The target was a C-type lectin domain-containing protein from Ostreidae, and the sequence used may be one domain of it. The binder was a 74-residue minibinder.

Target sequence: MCYHLNTIELIAVDAIARCQSEHPNSRLLLIDSDEIYNFAVSIIDTFNTGPIYLQGTRSGPNFIDDDGQVITYFNWDAGEPGSGTYLRTDTSSRLQEASSGGGAYKFICRLY

Starting binder sequence: MKPKLTIEEFEEILKKKFPKQFKEAKKLIEKFLKLYKEGKLTKEEAKEISKKFYELMGGYLFPVQFMYYYIKNN

Co-folded model of the target and the binder:
């Protein structure tokens, strides 16, 4: 499994599109386990990225992945999720929050 | 919590998809694993190797199983 760290900052919808434009099967990083979460944290720390957008969009009471499956793994920051429709890491805690998607942030694309 | 890819499987992907960079990428992987196995992998060295891999591979990242072990043991 290959990952591409994009250092350009984009709003959520553009980050999603950018992953797909680089490769047809490429998607934002899906955090579905402690292993992938720890990987994301290590990248944020190593490259000092700030928040990153993650795979997951709100559908009714749930967040769903790009295959339409309900996401059940989270590391929510205090008070999360709020009302946002997208997912990103938090600025200081590296935990997760629901985002409006209007801020421009870096992102990791999962290839293959 | 076992990684899905073995080191050998990852190296085969690198050789197939990134043949020009494979020898240098393999050296970085071997350095990381040697330091890790010897208990000598510092956060600074892990970061340096990760940055070199990122630069070598045009923005691709060091495999998740290696970063997982780094975080878990440091």
């Amino acid at each position: 499994m290959c990952y591409h760290l994009n250092t350009i900052e984009l709003i959520a919808v553009d980050a999603i599109a950018r992953c797909q434009s680089e490769h047809p099967n490429s998607r934002l990083l899906l955090i579905d386990s402690d292993e992938i979460y720890n990987f994301a944290v290590s990248i944020i720390d190593t490259f000092n990225t700030g928040p990153i957008y993650l795979q997951g969009t709100r559908s009714g009471p749930n967040f769903i992945d790009d295959d339409g499956q309900v996401i059940t793994y989270f590391n929510w920051d205090a008070g999360e999720p709020g009302s946002g429709t997208y997912l990103r890491t938090d600025t200081s805690s590296r935990l997760q929050e629901a985002s409006s998607g209007g801020g421009a942030y870096k992102f990791i694309c999962r290839l293959y | 919590m076992k990684p899905k890819l073995t080191i050998e499987e990852f190296e085969e992907i690198l050789k197939k998809k990134f043949p020009k960079q494979f020898k240098e990428a393999k050296k970085l992987i071997e350095k990381f694993l040697k330091l890790y196995k010897e208990g000598k992998l510092t956060k600074e060295e892990a970061k340096e190797i990760s940055k070199k891999f990122y630069e070598l591979m045009g923005g691709y990242l060091f495999p998740v199983q290696f970063m997982y072990y780094y975080i878990k043991n440091n």

All structures and outcomes described here were computed by models; none was measured in an experiment.

The first mutant carried Gly59→Tyr. Gly59 sat in the binder's loop before helix 4, where its backbone hydrogen-bonded with the backbone of target Leu5. With this edit, the binder was predicted to rank far below the parent. No reliable placement was predicted for Tyr59, so its contacts could not be read. A likely reason is bulk: glycine has no side chain, and tyrosine put a large one where the backbone met the target. The starting design remained the parent.

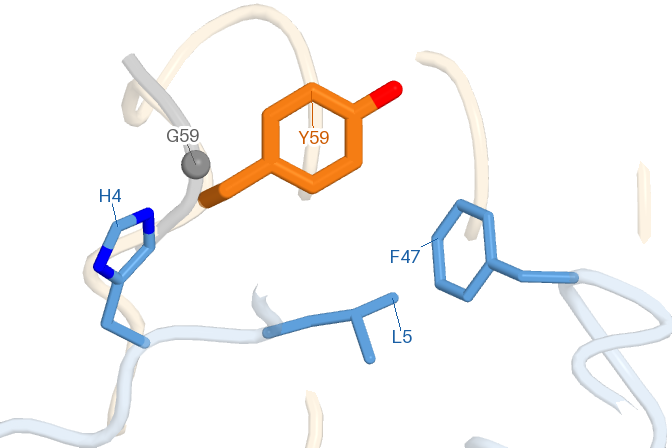
Close-up of Gly59→Tyr, with the old residue in gray, the new side chain in orange and target residues His4, Leu5 and Phe47 in blue. Only one of the repeated predictions is pictured each time, with dashes for its possible hydrogen bonds; some don't hold up in repeat predictions, and the text doesn't count them.

The next mutant was Leu61→Pro, at the beginning of helix 4. Leu61 was the most connected residue of the binder: its backbone hydrogen-bonded with that of target Tyr3, and its side chain packed against target Tyr3, Leu5, Phe39, Ile43, Phe47 and Ile108. The edit was expected to weaken the complex severely. The model could not settle how the mutant would sit on the target. Proline lacks the backbone N–H of other residues and fills space differently from leucine, and either change may have been costly here. The parent was retained.

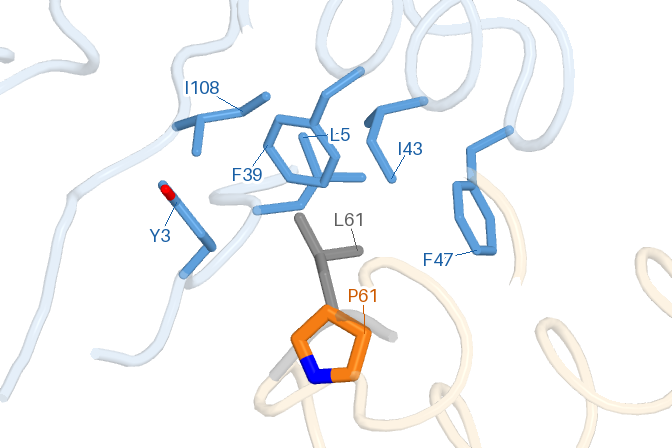
Close-up of Leu61→Pro, with target residues Tyr3, Leu5, Phe39, Ile43, Phe47 and Ile108.

Leu61→Arg placed a long, positively charged side chain at the same point, in exchange for leucine's contacts with the six mostly hydrophobic target residues. Its predicted effect was strongly unfavorable for binding. Again the modelled complex was too uncertain to assign contacts to the new residue. Arginine's charge was probably poorly suited to such greasy surroundings. The parent did not change.

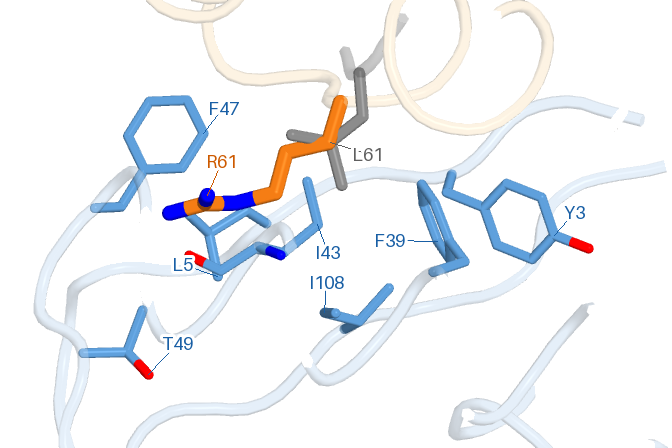
Close-up of Leu61→Arg, laid onto the earlier design's pose, with target residues Tyr3, Leu5, Phe39, Ile43, Phe47, Thr49 and Ile108.

In Leu61→Phe the hydrophobic character was kept, but a larger aromatic ring took the place of leucine among target Tyr3, Leu5, Phe39, Ile43, Phe47 and Ile108. With this edit, the binder was predicted to rank far below the parent. Where Phe61 would settle stayed unresolved. Because the residue was still hydrophobic, size and shape probably mattered at this position as well as polarity. The design with Leu61 stayed as the parent.

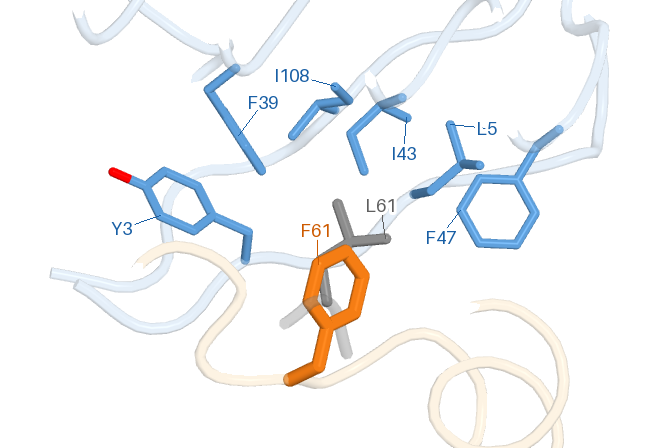
Close-up of Leu61→Phe, with target residues Tyr3, Leu5, Phe39, Ile43, Phe47 and Ile108.

Gly59→Val returned to the loop glycine and its backbone pairing with target Leu5, this time with a compact, branched side chain. It was expected to weaken the complex by a large margin. The prediction gave no trustworthy interface for Val59. Even this moderate bulk was apparently more than the site could take, in line with the tyrosine mutant. The parent was left as it was.

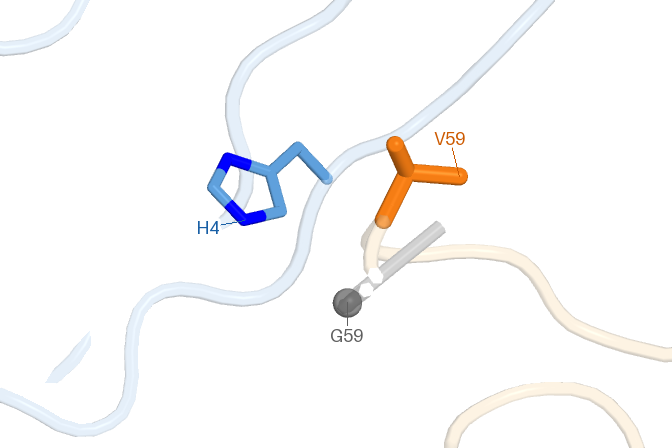
Close-up of Gly59→Val, laid onto the earlier design's pose, with target residue His4.

Gly59→Leu tried a longer hydrophobic side chain at the same residue, whose known contact was the backbone hydrogen bond with target Leu5. The computed effect was strongly unfavorable for binding. No dependable contacts emerged for Leu59. Added side-chain bulk remained the simplest explanation, since hydrophobic character had not helped. The parent was kept.

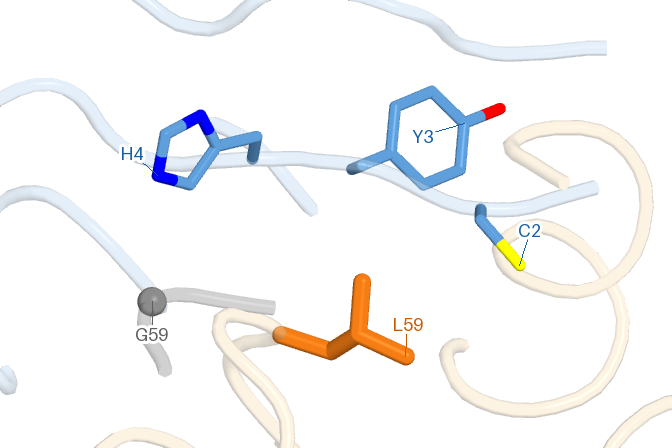
Close-up of Gly59→Leu, laid onto the earlier design's pose, with target residues Cys2, Tyr3 and His4.

The Tyr54→Glu mutant changed helix 3 of the binder. The side chain of Tyr54 hydrogen-bonded to the backbone of target Leu5 and packed against target Leu5 and Phe47. With glutamate there, the binder was predicted to rank below the parent, a clear loss though not among the largest. The position of Glu54 on the target could not be modelled with confidence. The edit removed an aromatic ring that had rested on hydrophobic target residues, which may account for the loss. The parent was unchanged.

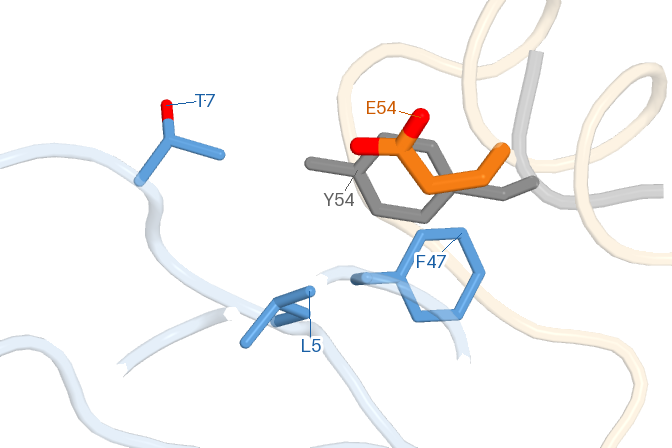
Close-up of Tyr54→Glu, with target residues Leu5, Thr7 and Phe47.

Leu61→Met was a conservative edit: methionine is hydrophobic and close to leucine in size, but unbranched and more flexible. It replaced the side chain that lay against target Tyr3, Leu5, Phe39, Ile43, Phe47 and Ile108. The complex was nevertheless expected to be much weaker. The model did not commit to an arrangement for Met61. The site seemingly depended on leucine's particular shape, and not on hydrophobicity alone. Leu61 stayed in the parent.

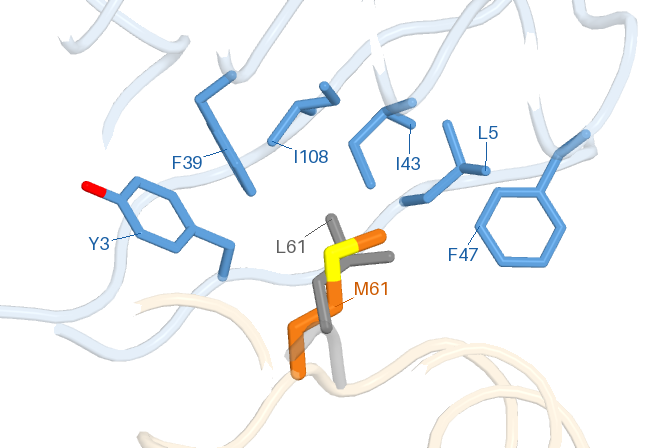
Close-up of Leu61→Met, with target residues Tyr3, Leu5, Phe39, Ile43, Phe47 and Ile108.

Leu61→Lys set a flexible, positively charged chain against the same group of target residues. The edit was predicted to be highly unfavorable for binding. The new interface was too poorly defined to describe. As with arginine, a charge was probably a bad match for a largely hydrophobic pocket. The parent went forward unaltered.

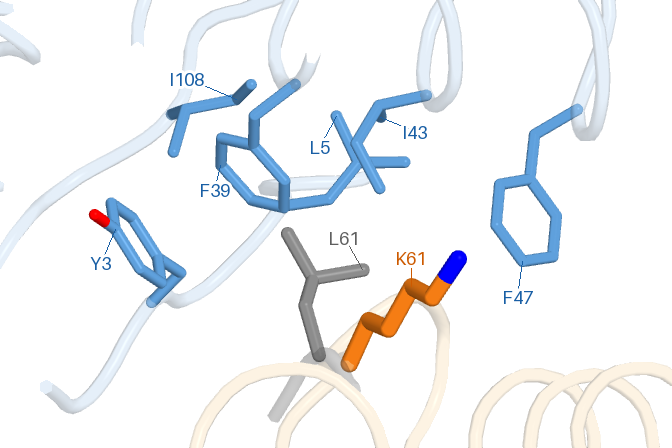
Close-up of Leu61→Lys, with target residues Tyr3, Leu5, Phe39, Ile43, Phe47 and Ile108.

Phe62→Asp altered the neighboring residue in helix 4, which made only a marginal contact with target Phe39. With this edit, the binder was predicted to rank below the parent. No firm placement was obtained for Asp62. Exchanging a hydrophobic ring for a negative charge near an aromatic target residue may have contributed, although so slight an original contact explains little by itself. The parent was not replaced.

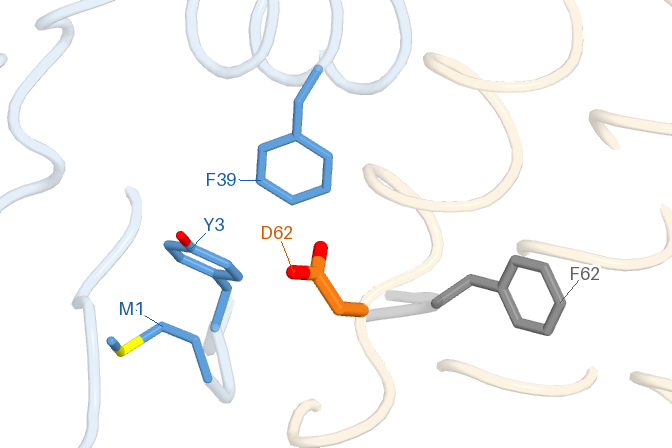
Close-up of Phe62→Asp, laid onto the earlier design's pose, with target residues Met1, Tyr3 and Phe39.

Gly59→Lys brought a long, charged side chain to the loop position that paired through its backbone with target Leu5. The edit was expected to weaken the complex greatly. The predicted arrangement of Lys59 was not reliable enough to interpret. Tyrosine, valine, leucine and lysine differ widely in chemistry, but all add a side chain that glycine lacks, which again pointed to bulk. The parent kept Gly59.

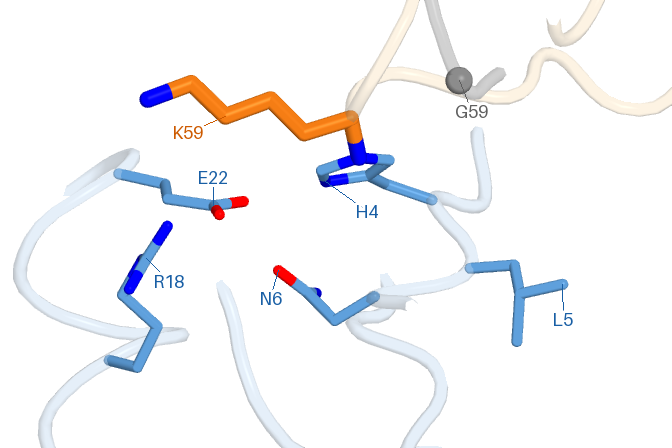
Close-up of Gly59→Lys, with target residues His4, Leu5, Asn6, Arg18 and Glu22.

The Glu55→Asn mutant changed a helix 3 residue that had no lasting contact with the target. Its computed effect was favorable for binding. Asn55 made no lasting contact either, so the interface offered no explanation for the gain. The edit did remove a negative charge, but nothing in the contacts linked that to the result. The design with Asn55 became the new parent.

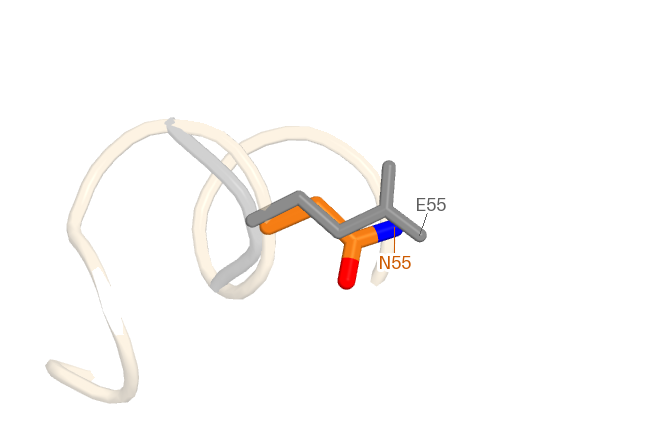
Close-up of Glu55→Asn, with no target residue close enough to be drawn.

Tyr54→Arg was made in the Asn55 parent. As before, Tyr54 hydrogen-bonded through its side chain to the backbone of target Leu5 and packed against target Leu5 and Phe47. With arginine, the binder was predicted to rank below the parent. Arg54 kept all of these contacts, the binder shifted on the target, and binder Tyr60 gained a contact with target Cys2. The contact list therefore did not explain the loss, though the missing aromatic ring, also absent in the glutamate mutant, is a plausible cause. The Asn55 design remained the parent.

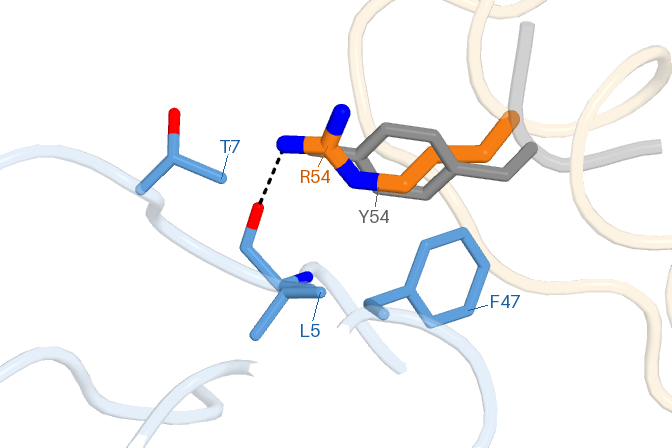
Close-up of Tyr54→Arg, with target residues Leu5, Thr7 and Phe47.

Lys47→Tyr lay near the start of helix 3, where Lys47 packed against target Thr46. The edit was expected to weaken the complex substantially. Tyr47 could not be placed with any certainty. It replaced a flexible, charged chain with a bulky ring, which may have fitted poorly, but the single contact of Lys47 did not explain so large a drop. The parent was carried on unchanged.

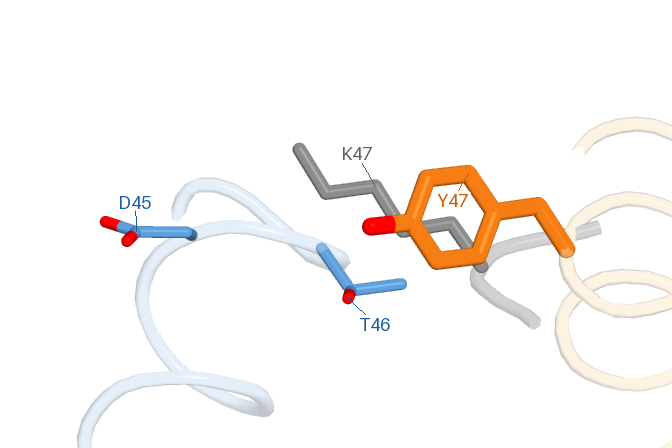
Close-up of Lys47→Tyr, with target residues Asp45 and Thr46.

Gly58→Ala added a single methyl group in the loop, at a residue that only brushed target His4. The edit was predicted to be strongly unfavorable for binding. No credible set of contacts was returned for Ala58. Even the smallest added side chain may have been too much here, though the faint original contact could not confirm it. The parent still had Gly58.

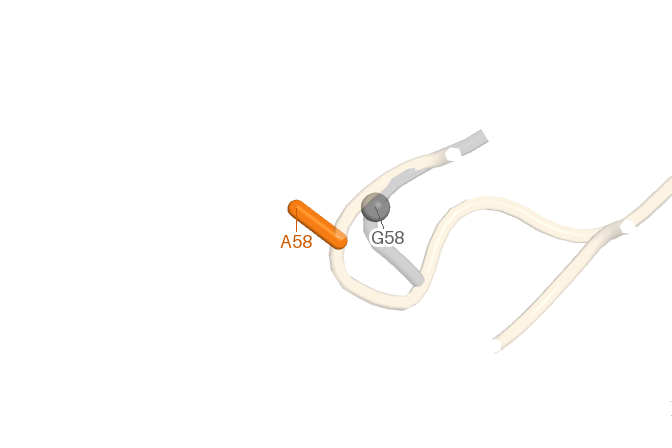
Close-up of Gly58→Ala, with no target residue close enough to be drawn.

Lys51→Leu, in helix 3, replaced a charged side chain that packed against target Thr46 and Phe47. With this edit, the binder was predicted to rank below the parent. Leu51 still packed against Phe47 but no longer against Thr46. The binder also shifted, and binder Tyr60 lost its contact with target Leu111. Leucine's shorter, uncharged side chain was probably less able to serve both neighbors. The parent retained Lys51.

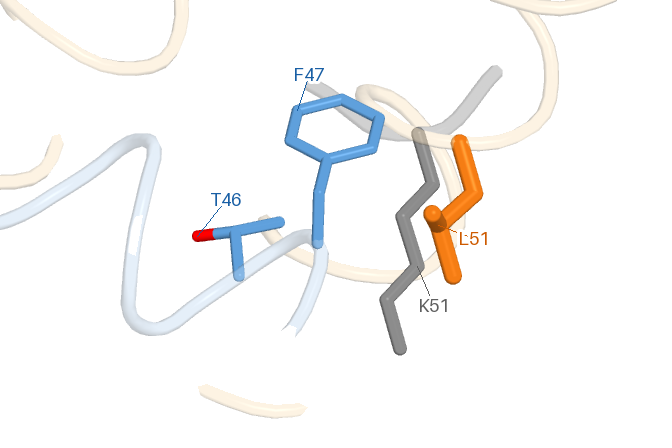
Close-up of Lys51→Leu, with target residues Thr46 and Phe47.

Tyr60→Ser exchanged a large aromatic residue in the loop for a small polar one. In the parent, Tyr60 packed against target His4 and Leu111. The edit was expected to strengthen the complex by a large margin. Ser60 kept the contact with His4 and lost that with Leu111, and the binder moved on the target. Binder Tyr54 now also reached Thr7, Phe62 packed against Cys2, and the side chain of Gln65 hydrogen-bonded to the backbone of Tyr3, while Lys51 gave up Thr46. The smaller residue may have let the binder settle into this arrangement. The design with Asn55 and Ser60 became the parent.

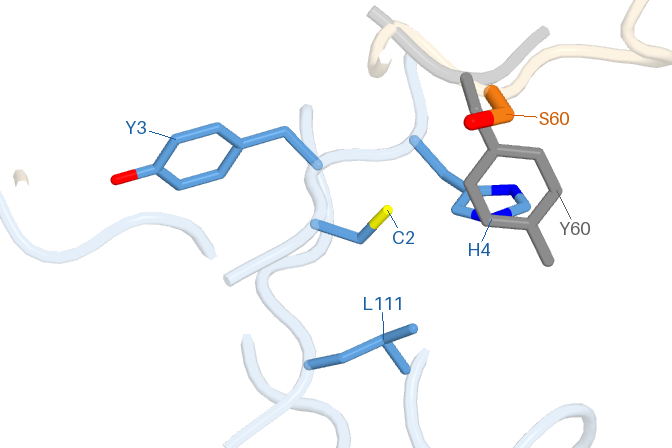
Close-up of Tyr60→Ser, with target residues Cys2, Tyr3, His4 and Leu111.

Val64→Tyr followed in helix 4. In this parent, Val64 had only slight contact with target Ile43 and Phe47. The edit was predicted to be favorable for binding. Tyr64 packed against target Phe39, Ser42, Ile43, Thr46 and Phe47, and its side chain hydrogen-bonded to the backbone of Ser42 and to the side chains of Ser42 and Thr46. Binder Ser50 gained Phe47, whereas Phe62 lost Cys2 and Gln65 lost its hydrogen bond to Tyr3. A larger aromatic residue with a hydroxyl group probably suited this mixed surface better than valine. This mutant replaced its parent.

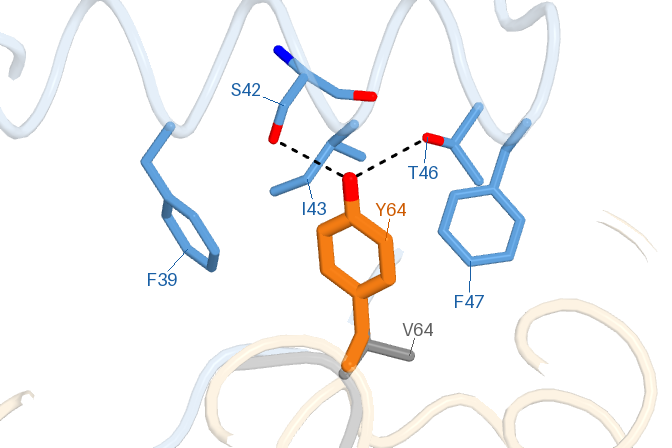
Close-up of Val64→Tyr, with target residues Phe39, Ser42, Ile43, Thr46 and Phe47.

The best design overall was this last one, which combined Glu55→Asn + Tyr60→Ser + Val64→Tyr and was predicted to rank far above the starting design.

Final binder sequence: MKPKLTIEEFEEILKKKFPKQFKEAKKLIEKFLKLYKEGKLTKEEAKEISKKFYNLMGGSLFPYQFMYYYIKNN

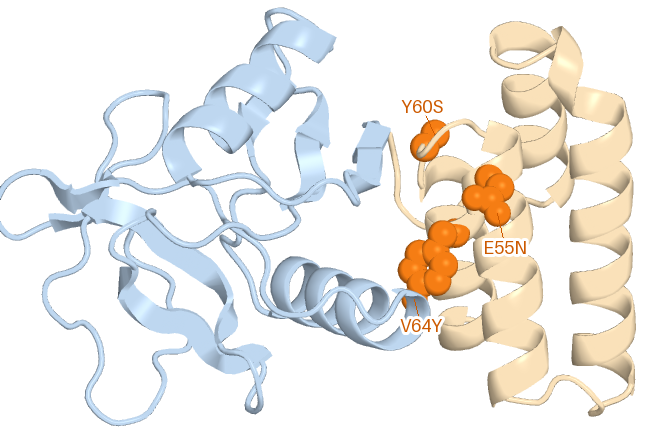
The whole final complex, with the target in pale blue, the binder in pale orange and the side chains that differ from the start, Asn55, Ser60 and Tyr64, as orange spheres.

Taken together, the predictions favor a binder that presents a close-fitting hydrophobic side chain to target Tyr3, Leu5, Ile43 and Phe47. Leucine at binder position 61 filled that role, and proline, phenylalanine, methionine, arginine and lysine were all predicted to be much worse. The adjoining loop should stay slim: every side chain tried at Gly59 carried a large predicted penalty, as did alanine at Gly58, and serine was strongly preferred to tyrosine at position 60. Position 54 favored tyrosine, beside target Leu5 and Phe47, over glutamate or arginine. At position 64, a tyrosine able both to pack and to hydrogen-bond around target Ser42 and Thr46 was preferred to valine. Lysine was the better choice at positions 47 and 51, although only one alternative was tested at each. A negative charge at position 62 is best avoided on the same limited evidence. The benefit of asparagine at position 55 remains unexplained by contacts, and is better treated as an observation about this design than as a rule for the target.